# Side-chain swaps in a minibinder against an SgcJ/EcaC family oxidoreductase

The target is an SgcJ/EcaC family oxidoreductase from Pseudomonadota: MSKLNNELIAVIEDWVKAYEGDDAERVIDLYTADAVVAVQGRATVNGGTAIAELLRASLVKYDRRVTVRFDRAEREANWGYVYGRSWITLTPRDGSVVTNLFGRFIVVLRHCEDGKWRIFMDFDQPSADVDPTKPHFGS

The starting design is a 73-residue minibinder: SDEPLEQAVKMFKSGASPDEIFDFIKKNGINPVAALIAFPIAYMNSSDDDDDDNEDFFDFMNEFIDRLFEGAD

Modelled complex:
């Protein structure tokens, strides 16, 4: 049984809440300035400016629903990771076809000088061991 | 401290098994949990040819996590 570090999972929970709630500035603040994002269906994005552009574009185009399940979360000094599964539904505001993304993620976090934990790396890829229907039945 | 993790990334890109890389990390005195945090960072920083195989890297990370925690979740 793995232990889930609450400080780390709280960052991911804040991310989900802010992202679903159209709070772009809060989502952006959850990343370090030098963060790297490699998410399904998009090229790798480097740096806070590029991440902000990605996030704002998503908020303009879609209503978003995100479900996460945490499998592991551990801290080592001022670094940590969260490993889990995610299900993301993107509903285009123009009424076009809904997109469902699901898979595994690993997020590397840094404990910053201001005392906050922030995302340094956000990696999300399809995985054969993730059931695309699970949160639809369990939420 | 960074050079062993860069070498581990080179081993991964050269096709070394998760066990070989895990053993290399341990031989160099790096805590396996700390390596789980640092290895993705080293991987992203060492990319000559970007656009590659993030899927292969994530599959490796799944095996690495399984190896660290005996495979059962």
């Amino acid at each position: 049984m793995s232990k889930l570090n609450n400080e780390l999972i709280a960052v991911i929970e804040d991310w989900v809440k802010a992202y679903e709630g159209d709070d772009a500035e809060r989502v952006i603040d959850l990343y370090t300035a030098d963060a790297v994002v490699a998410v399904q269906g998009r090229a790798t994005v480097n740096g806070g400016t590029a991440i902000a552009e990605l996030l704002r574009a998503s908020l303009v185009k879609y209503d978003r629903r995100v479900t996460v399940r945490f499998d592991r979360a551990e801290r080592e000094a001022n670094w940590g990771y969260v490993y889990g599964r995610s299900w993301i539904t993107l509903t285009p505001r123009d009424g076009s076809v809904v997109t469902n993304l699901f898979g595994r993620f690993i997020v590397v976090l840094r404990h910053c000088e201001d005392g906050k934990w922030r995302i340094f790396m956000d990696f999300d890829q399809p995985s054969a061991d993730v059931d695309p229907t699970k949160p639809h039945f369990g939420s | 401290s960074d050079e062993p993790l860069e070498q581990a990334v080179k081993m991964f890109k050269s096709g070394a098994s998760p066990d070989e890389i895990f053993d290399f990390i341990k031989k160099n005195g790096i805590n396996p949990v700390a390596a789980l945090i640092a290895f993705p960072i080293a991987y992203m920083n060492s990319s000559d040819d970007d656009d590659d195989d993030n899927e292969d890297f994530f599959d490796f990370m799944n095996e690495f996590i399984d190896r660290l925690f005996e495979g059962a979740d």

The site lies mostly on the target's β-strands, where nonpolar and aromatic residues (V36, W79, Y81, Y83, I106, F120, M121, F123) occur alongside charged ones (R72, E74, R104). The binder meets it with helices 3 and 4. All binding outcomes here are computed rather than measured, as are the structures.

Each mutant is compared with the parent sequence, meaning the best design at that point. From here on, residues belong to the binder unless marked as the target's.

## 1. L36Q+D73A

The binder is modified through L36Q+D73A, and its predicted affinity falls. In the parent sequence, L36 of helix 3 rests against target Y81, while the terminal D73 has no stable partner. The mutant cannot be placed reliably on the target. A polar amide plausibly suits the tyrosine ring less well than leucine, although the two swaps are not separated.

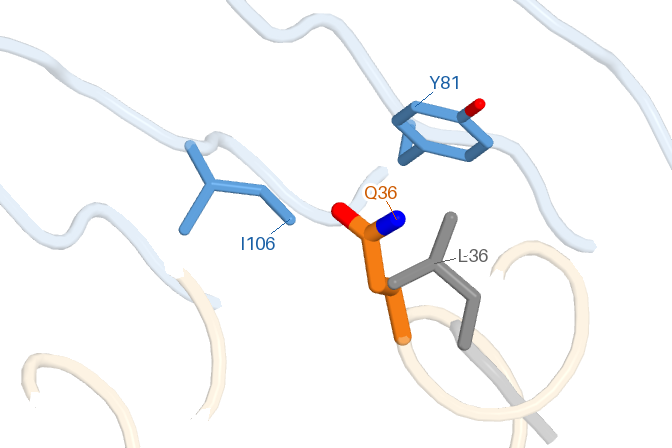
L36Q near target Y81 and I106, with the old side chain in gray, the new one in orange and target residues in blue. In every panel, a dashed line is a polar contact in that particular model; a bond that most other predictions lack is treated as absent in the text.

## 2. F57Q

Mutant F57Q has lower predicted affinity than the parent sequence. F57, on helix 4, lies against target F123, and with glutamine there the binding geometry becomes uncertain. The likely cost is the loss of nonpolar contact between two aromatic rings.

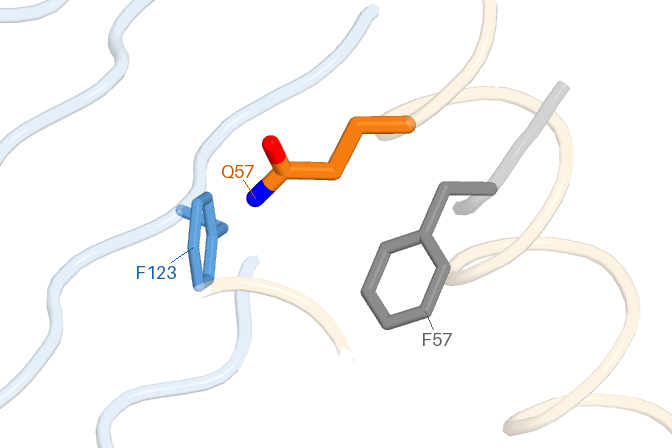
F57Q beside target F123.

## 3. L36F+I37V+P40E

The effect of L36F+I37V+P40E is to lower modelled affinity sharply. The three original helix 3 residues all meet the target: L36 at its Y81, I37 at its W79, G80 and Y81, and P40 at its M121. No dependable pose emerges for the mutant. Reshaping two hydrophobic contacts and putting a charge beside methionine could each contribute.

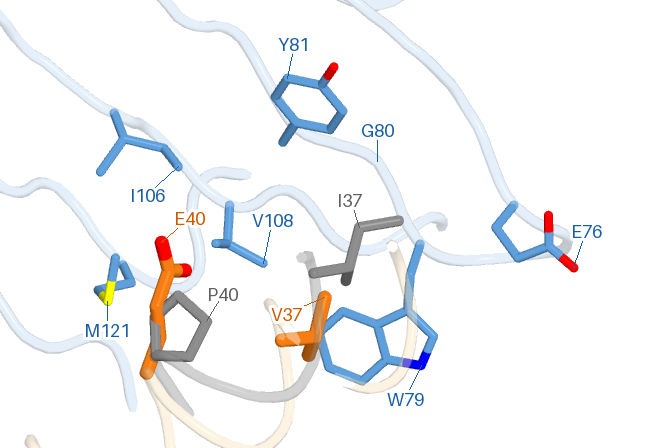
I37V and P40E, overlaid on the parent's pose, near target W79, Y81 and M121.

## 4. P40A

The net result of P40A is greatly improved predicted binding. Alanine retains proline's contact with target M121, and F57 now reaches that methionine too. Proline lacks the backbone NH needed for helical hydrogen bonding, so alanine may let helix 3 settle better while remaining small and nonpolar. This mutant becomes the parent sequence.

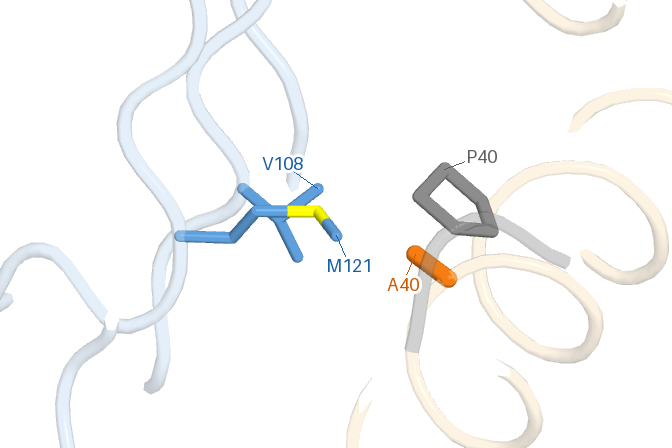
P40A with target V108 and M121.

## 5. L36F+N54T+F58I

For predicted binding, L36F+N54T+F58I is strongly detrimental. In the parent's helix 4, N54 hydrogen-bonds to target T44 and touches target F123, while F58 spans target R104–I106 and F123–Q125. L36 adjoins target Y81. The mutant's placement is unresolved. Isoleucine probably cannot cover the same surface as the F58 ring, and two new β-branched residues may weaken the helix, but no single swap can be blamed.

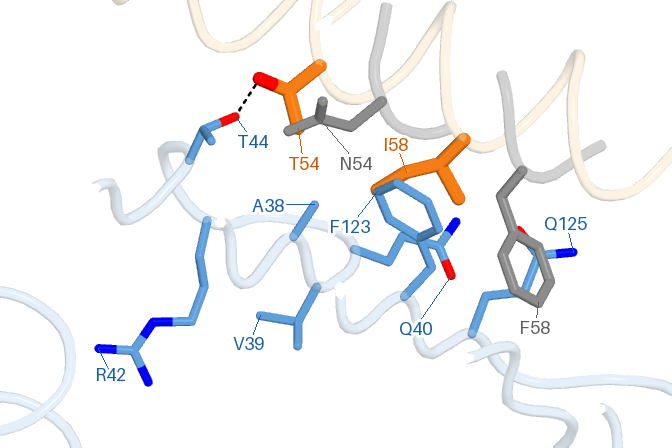
F58I and N54T near target T44, F123 and Q125.

## 6. E55Q

When the binder is modified through E55Q, its computed affinity holds roughly steady. E55 of helix 4 only grazes target Q125, and glutamine similarly brushes target Q125 and P126. The charge at this peripheral position appears to matter little, and the parent sequence is retained.

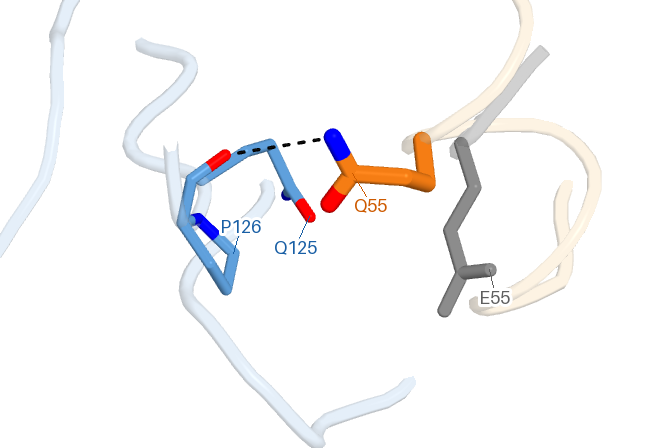
E55Q beside target Q125 and P126.

## 7. D51E+I65T

Relative to the parent sequence, D51E+I65T has much lower predicted affinity. Both swaps lie on helix 4. Position 51 loses its faint contact with target A43 and T44, position 65 moves from target Y83 to target R72, and F57 leaves target M121. Threonine may offer too little hydrophobic surface for the tyrosine, though the longer acid at 51 could also be responsible.

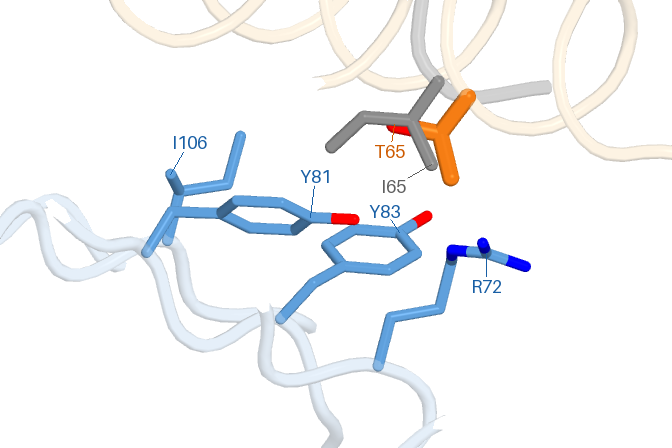
I65T among target R72, Y81, Y83 and I106.

## 8. V33W

What V33W does is reduce expected affinity substantially. Valine on helix 3 sits against target E74 and Y81, whereas tryptophan reaches target R72, Y81, Y83 and I106. The binder shifts, breaking the hydrogen bond from N31 to target E76 and separating L36 from target Y81 and M44 from target V36. The bulky indole seems to win its contacts at the expense of the overall fit.

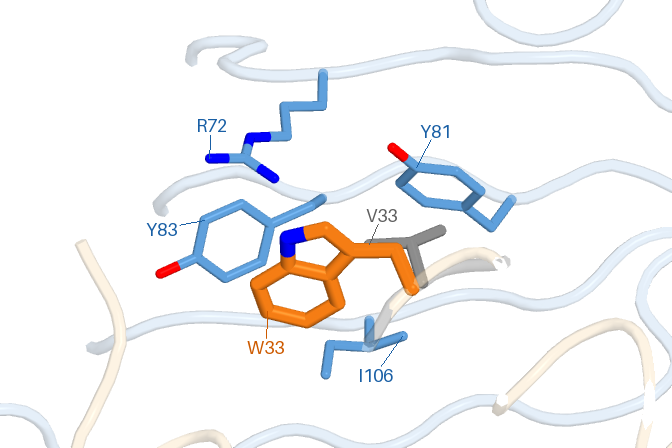
V33W, with the poses overlaid, among target R72, Y81, Y83 and I106.

## 9. I41R+E55S

Overall, I41R+E55S gives far poorer modelled binding. I41 of helix 3 leans on target W79, but arginine lies against target F120 and M121 in a shifted pose. N54 loses its hydrogen bond to target T44, and F58 loses target R104 and F105. Serine at 55 still skims target Q125. Since E55Q is tolerated, the charge introduced at hydrophobic position 41 is the likelier cause, although it is not tested alone.

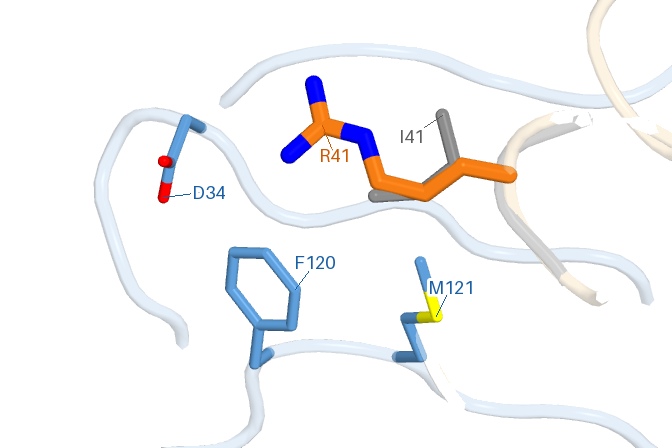
I41R, with the poses overlaid, near target D34, F120 and M121.

## 10. A34K+A40Y

For binding to the target, A34K+A40Y is predicted to be highly unfavorable. On helix 3, A34 touches target E76, yet lysine finds no lasting partner despite its complementary charge. Tyrosine at 40 keeps target M121 and adds target V36, but the binder adopts a different pose. One or both larger side chains may not fit the original arrangement.

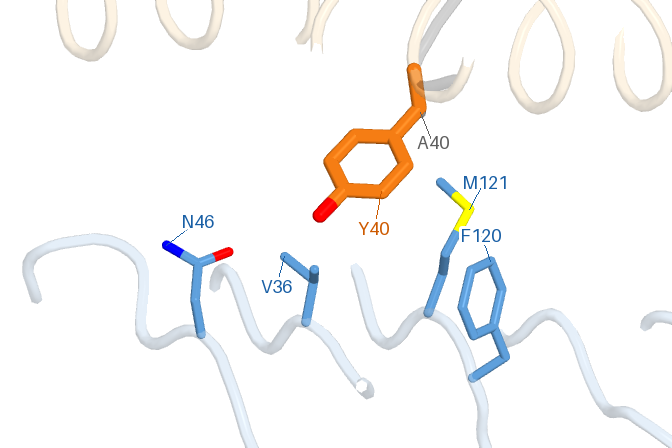
A40Y, with the poses overlaid, near target V36, F120 and M121.

## 11. A40E+F69P

Modified through A40E+F69P, the binder loses predicted affinity. Glutamate lies against the target's nonpolar V108 and M121, and F57 loses its contact with the latter. On helix 4, the packing of F69 against target R72 and Y81 gives way to a backbone hydrogen bond with that arginine, which L68 now also touches. These gains presumably fail to offset a partly buried charge, the missing ring or a proline in the helix.

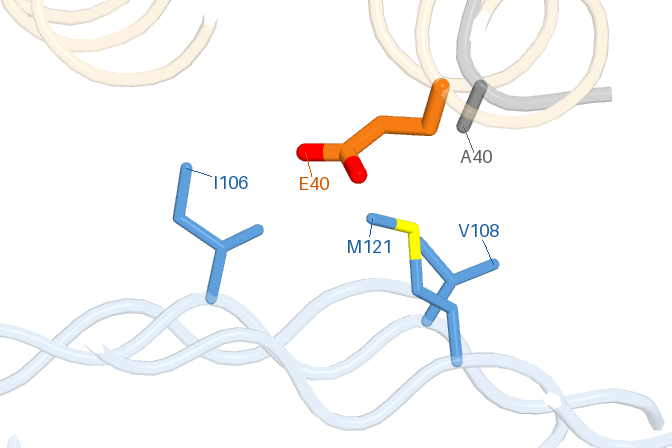
A40E beside target I106, V108 and M121.

## 12. I41Y+N54D

Mutant I41Y+N54D falls far below the parent sequence in computed affinity. The swaps alter the contact of I41 with target W79 and those of N54 with target T44 and F123, and no trustworthy pose remains. Tyrosine may be too bulky, and aspartate lacks the hydrogen-bond donor of asparagine's side chain, but both explanations are tentative.

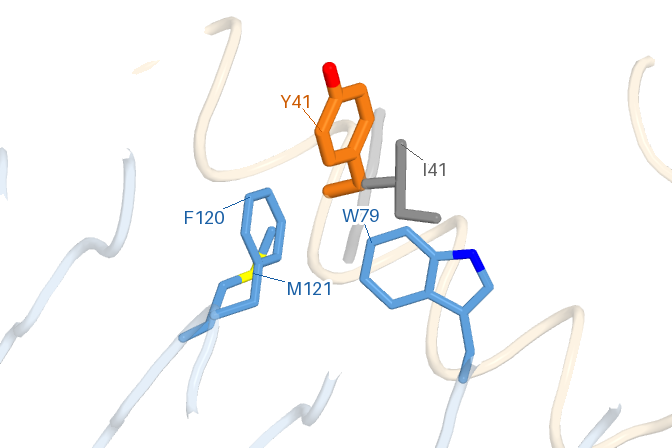
I41Y near target W79, F120 and M121.

## 13. F57N

The effect of F57N is a steep drop in predicted affinity. F57 bridges target M121 and F123 in the parent sequence, while the mutant has no well-defined placement. Together with F57Q, this suggests that a polar amide cannot replace the hydrophobic ring.

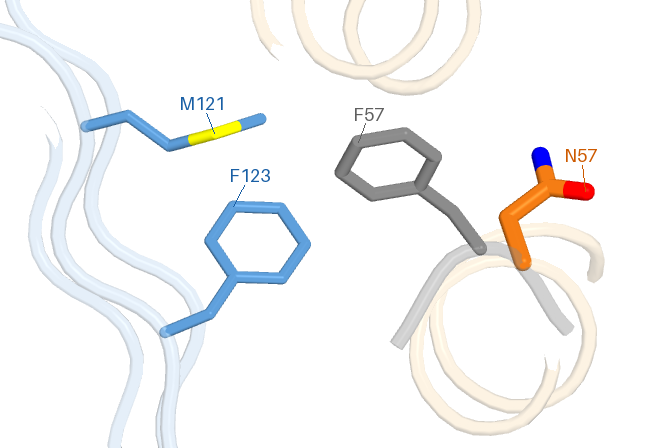
F57N, overlaid on the parent's pose, with target M121 and F123.

## 14. F69M+A72D

On balance, F69M+A72D improves predicted binding. Methionine keeps the contact with target R72 and trades target Y81 for target Y83. In the terminal loop, where A72 has no consistent contact, aspartate forms salt bridges with target K3 and R72. I65 also gains target Y81, and D66 hydrogen-bonds to target Y83. Charge pairing and a more flexible side chain at 69 may both help, and the two swaps are carried forward.

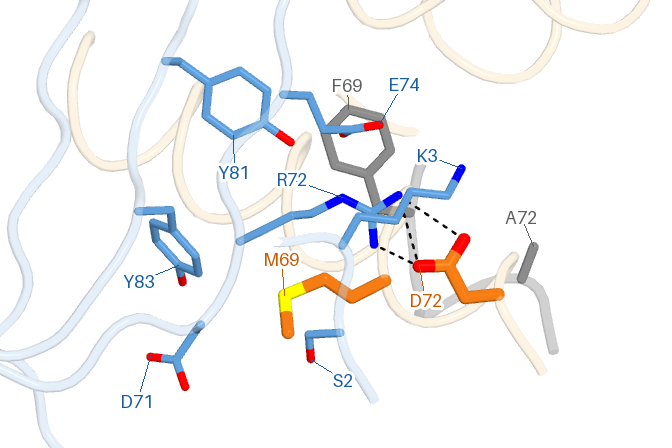
F69M and A72D with target K3, R72, Y81 and Y83.

## 15. I25V+M44V+N62E

For modelled binding, I25V+M44V+N62E is beneficial. On helix 4, glutamate preserves the hydrogen bond and packing of N62 with target Y83 and adds a salt bridge to target R104. Valine at 44 on helix 3 retains target V36, F120 and M121, while position 25 on helix 2 stays outside the interface.

Elsewhere, I37, D51 and M61 gain packing with target G80, A43 and I106, respectively, while A40, N54 and D66 lose their links to target M121, A38 and Y83. The salt bridge is an appealing explanation, but its share is not isolated. All three swaps enter the parent sequence.

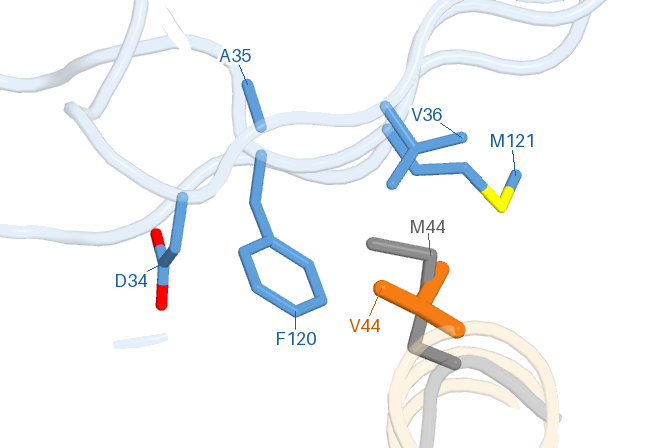
M44V beside target V36, F120 and M121.

## 16. L36I

With the binder modified through L36I, predicted affinity stays about level. Either isomer rests on target Y81, which suggests that both supply adequate aliphatic surface. A40 regains target M121 and A34 loses target E76, while E62 packs against target R104 and moves its hydrogen bond from target Y83 to target S127. The swap is not adopted.

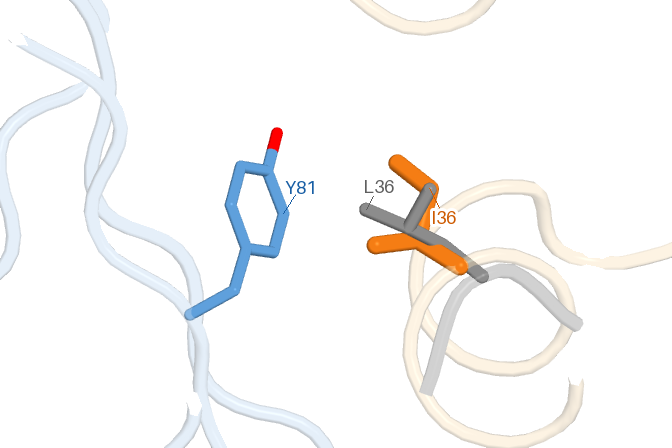
L36I against target Y81.

## The resulting design and what the target favors

The best design overall is mutant 15: SDEPLEQAVKMFKSGASPDEIFDFVKKNGINPVAALIAFAIAYVNSSDDDDDDNEDFFDFMEEFIDRLMEGDD

It carries I25V+P40A+M44V+N62E+F69M+A72D. Its interface is modelled with confidence, and it is predicted to bind far better than the starting design.

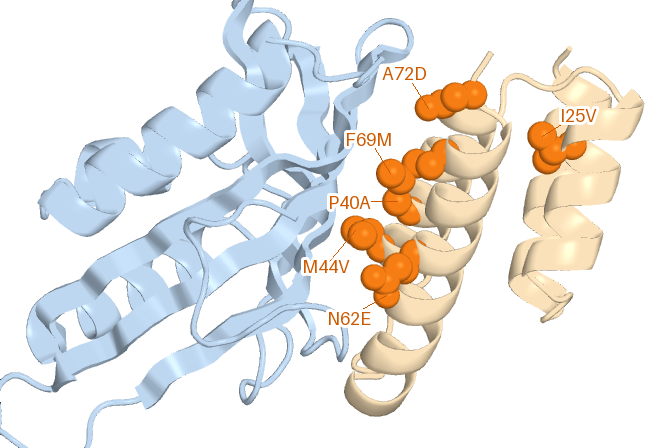
The final complex, with the target in pale blue, the binder in pale orange and side chains that differ from the start as orange spheres.

The predictions favor two helices presenting a hydrophobic face to the target's strands. On helix 3, this means modest aliphatic residues at 33, 36, 37 and 41 against target W79–Y81, a small alanine at 40, and a nonpolar residue at 44 against target V36, F120 and M121. On helix 4, it means phenylalanines at 57 and 58 around target F123, with nonpolar residues at 61, 65 and 69 covering target I106, Y81 and Y83.

Around this core, the favored polar residues are D51 and N54, which hydrogen-bond to target T44, and acids at 62 and 72, facing target R104 and target K3 and R72, respectively. Support for these comes only from combined swaps. Glutamine at 55 and isoleucine at 36 are tolerated.

The predictions most clearly disfavor proline at 40, tryptophan at 33 and polar amides at 57. With less certainty, they also argue against charged or bulky aromatic residues at 40 and 41, removal of the ring at 58, and polar residues at 36 and 65.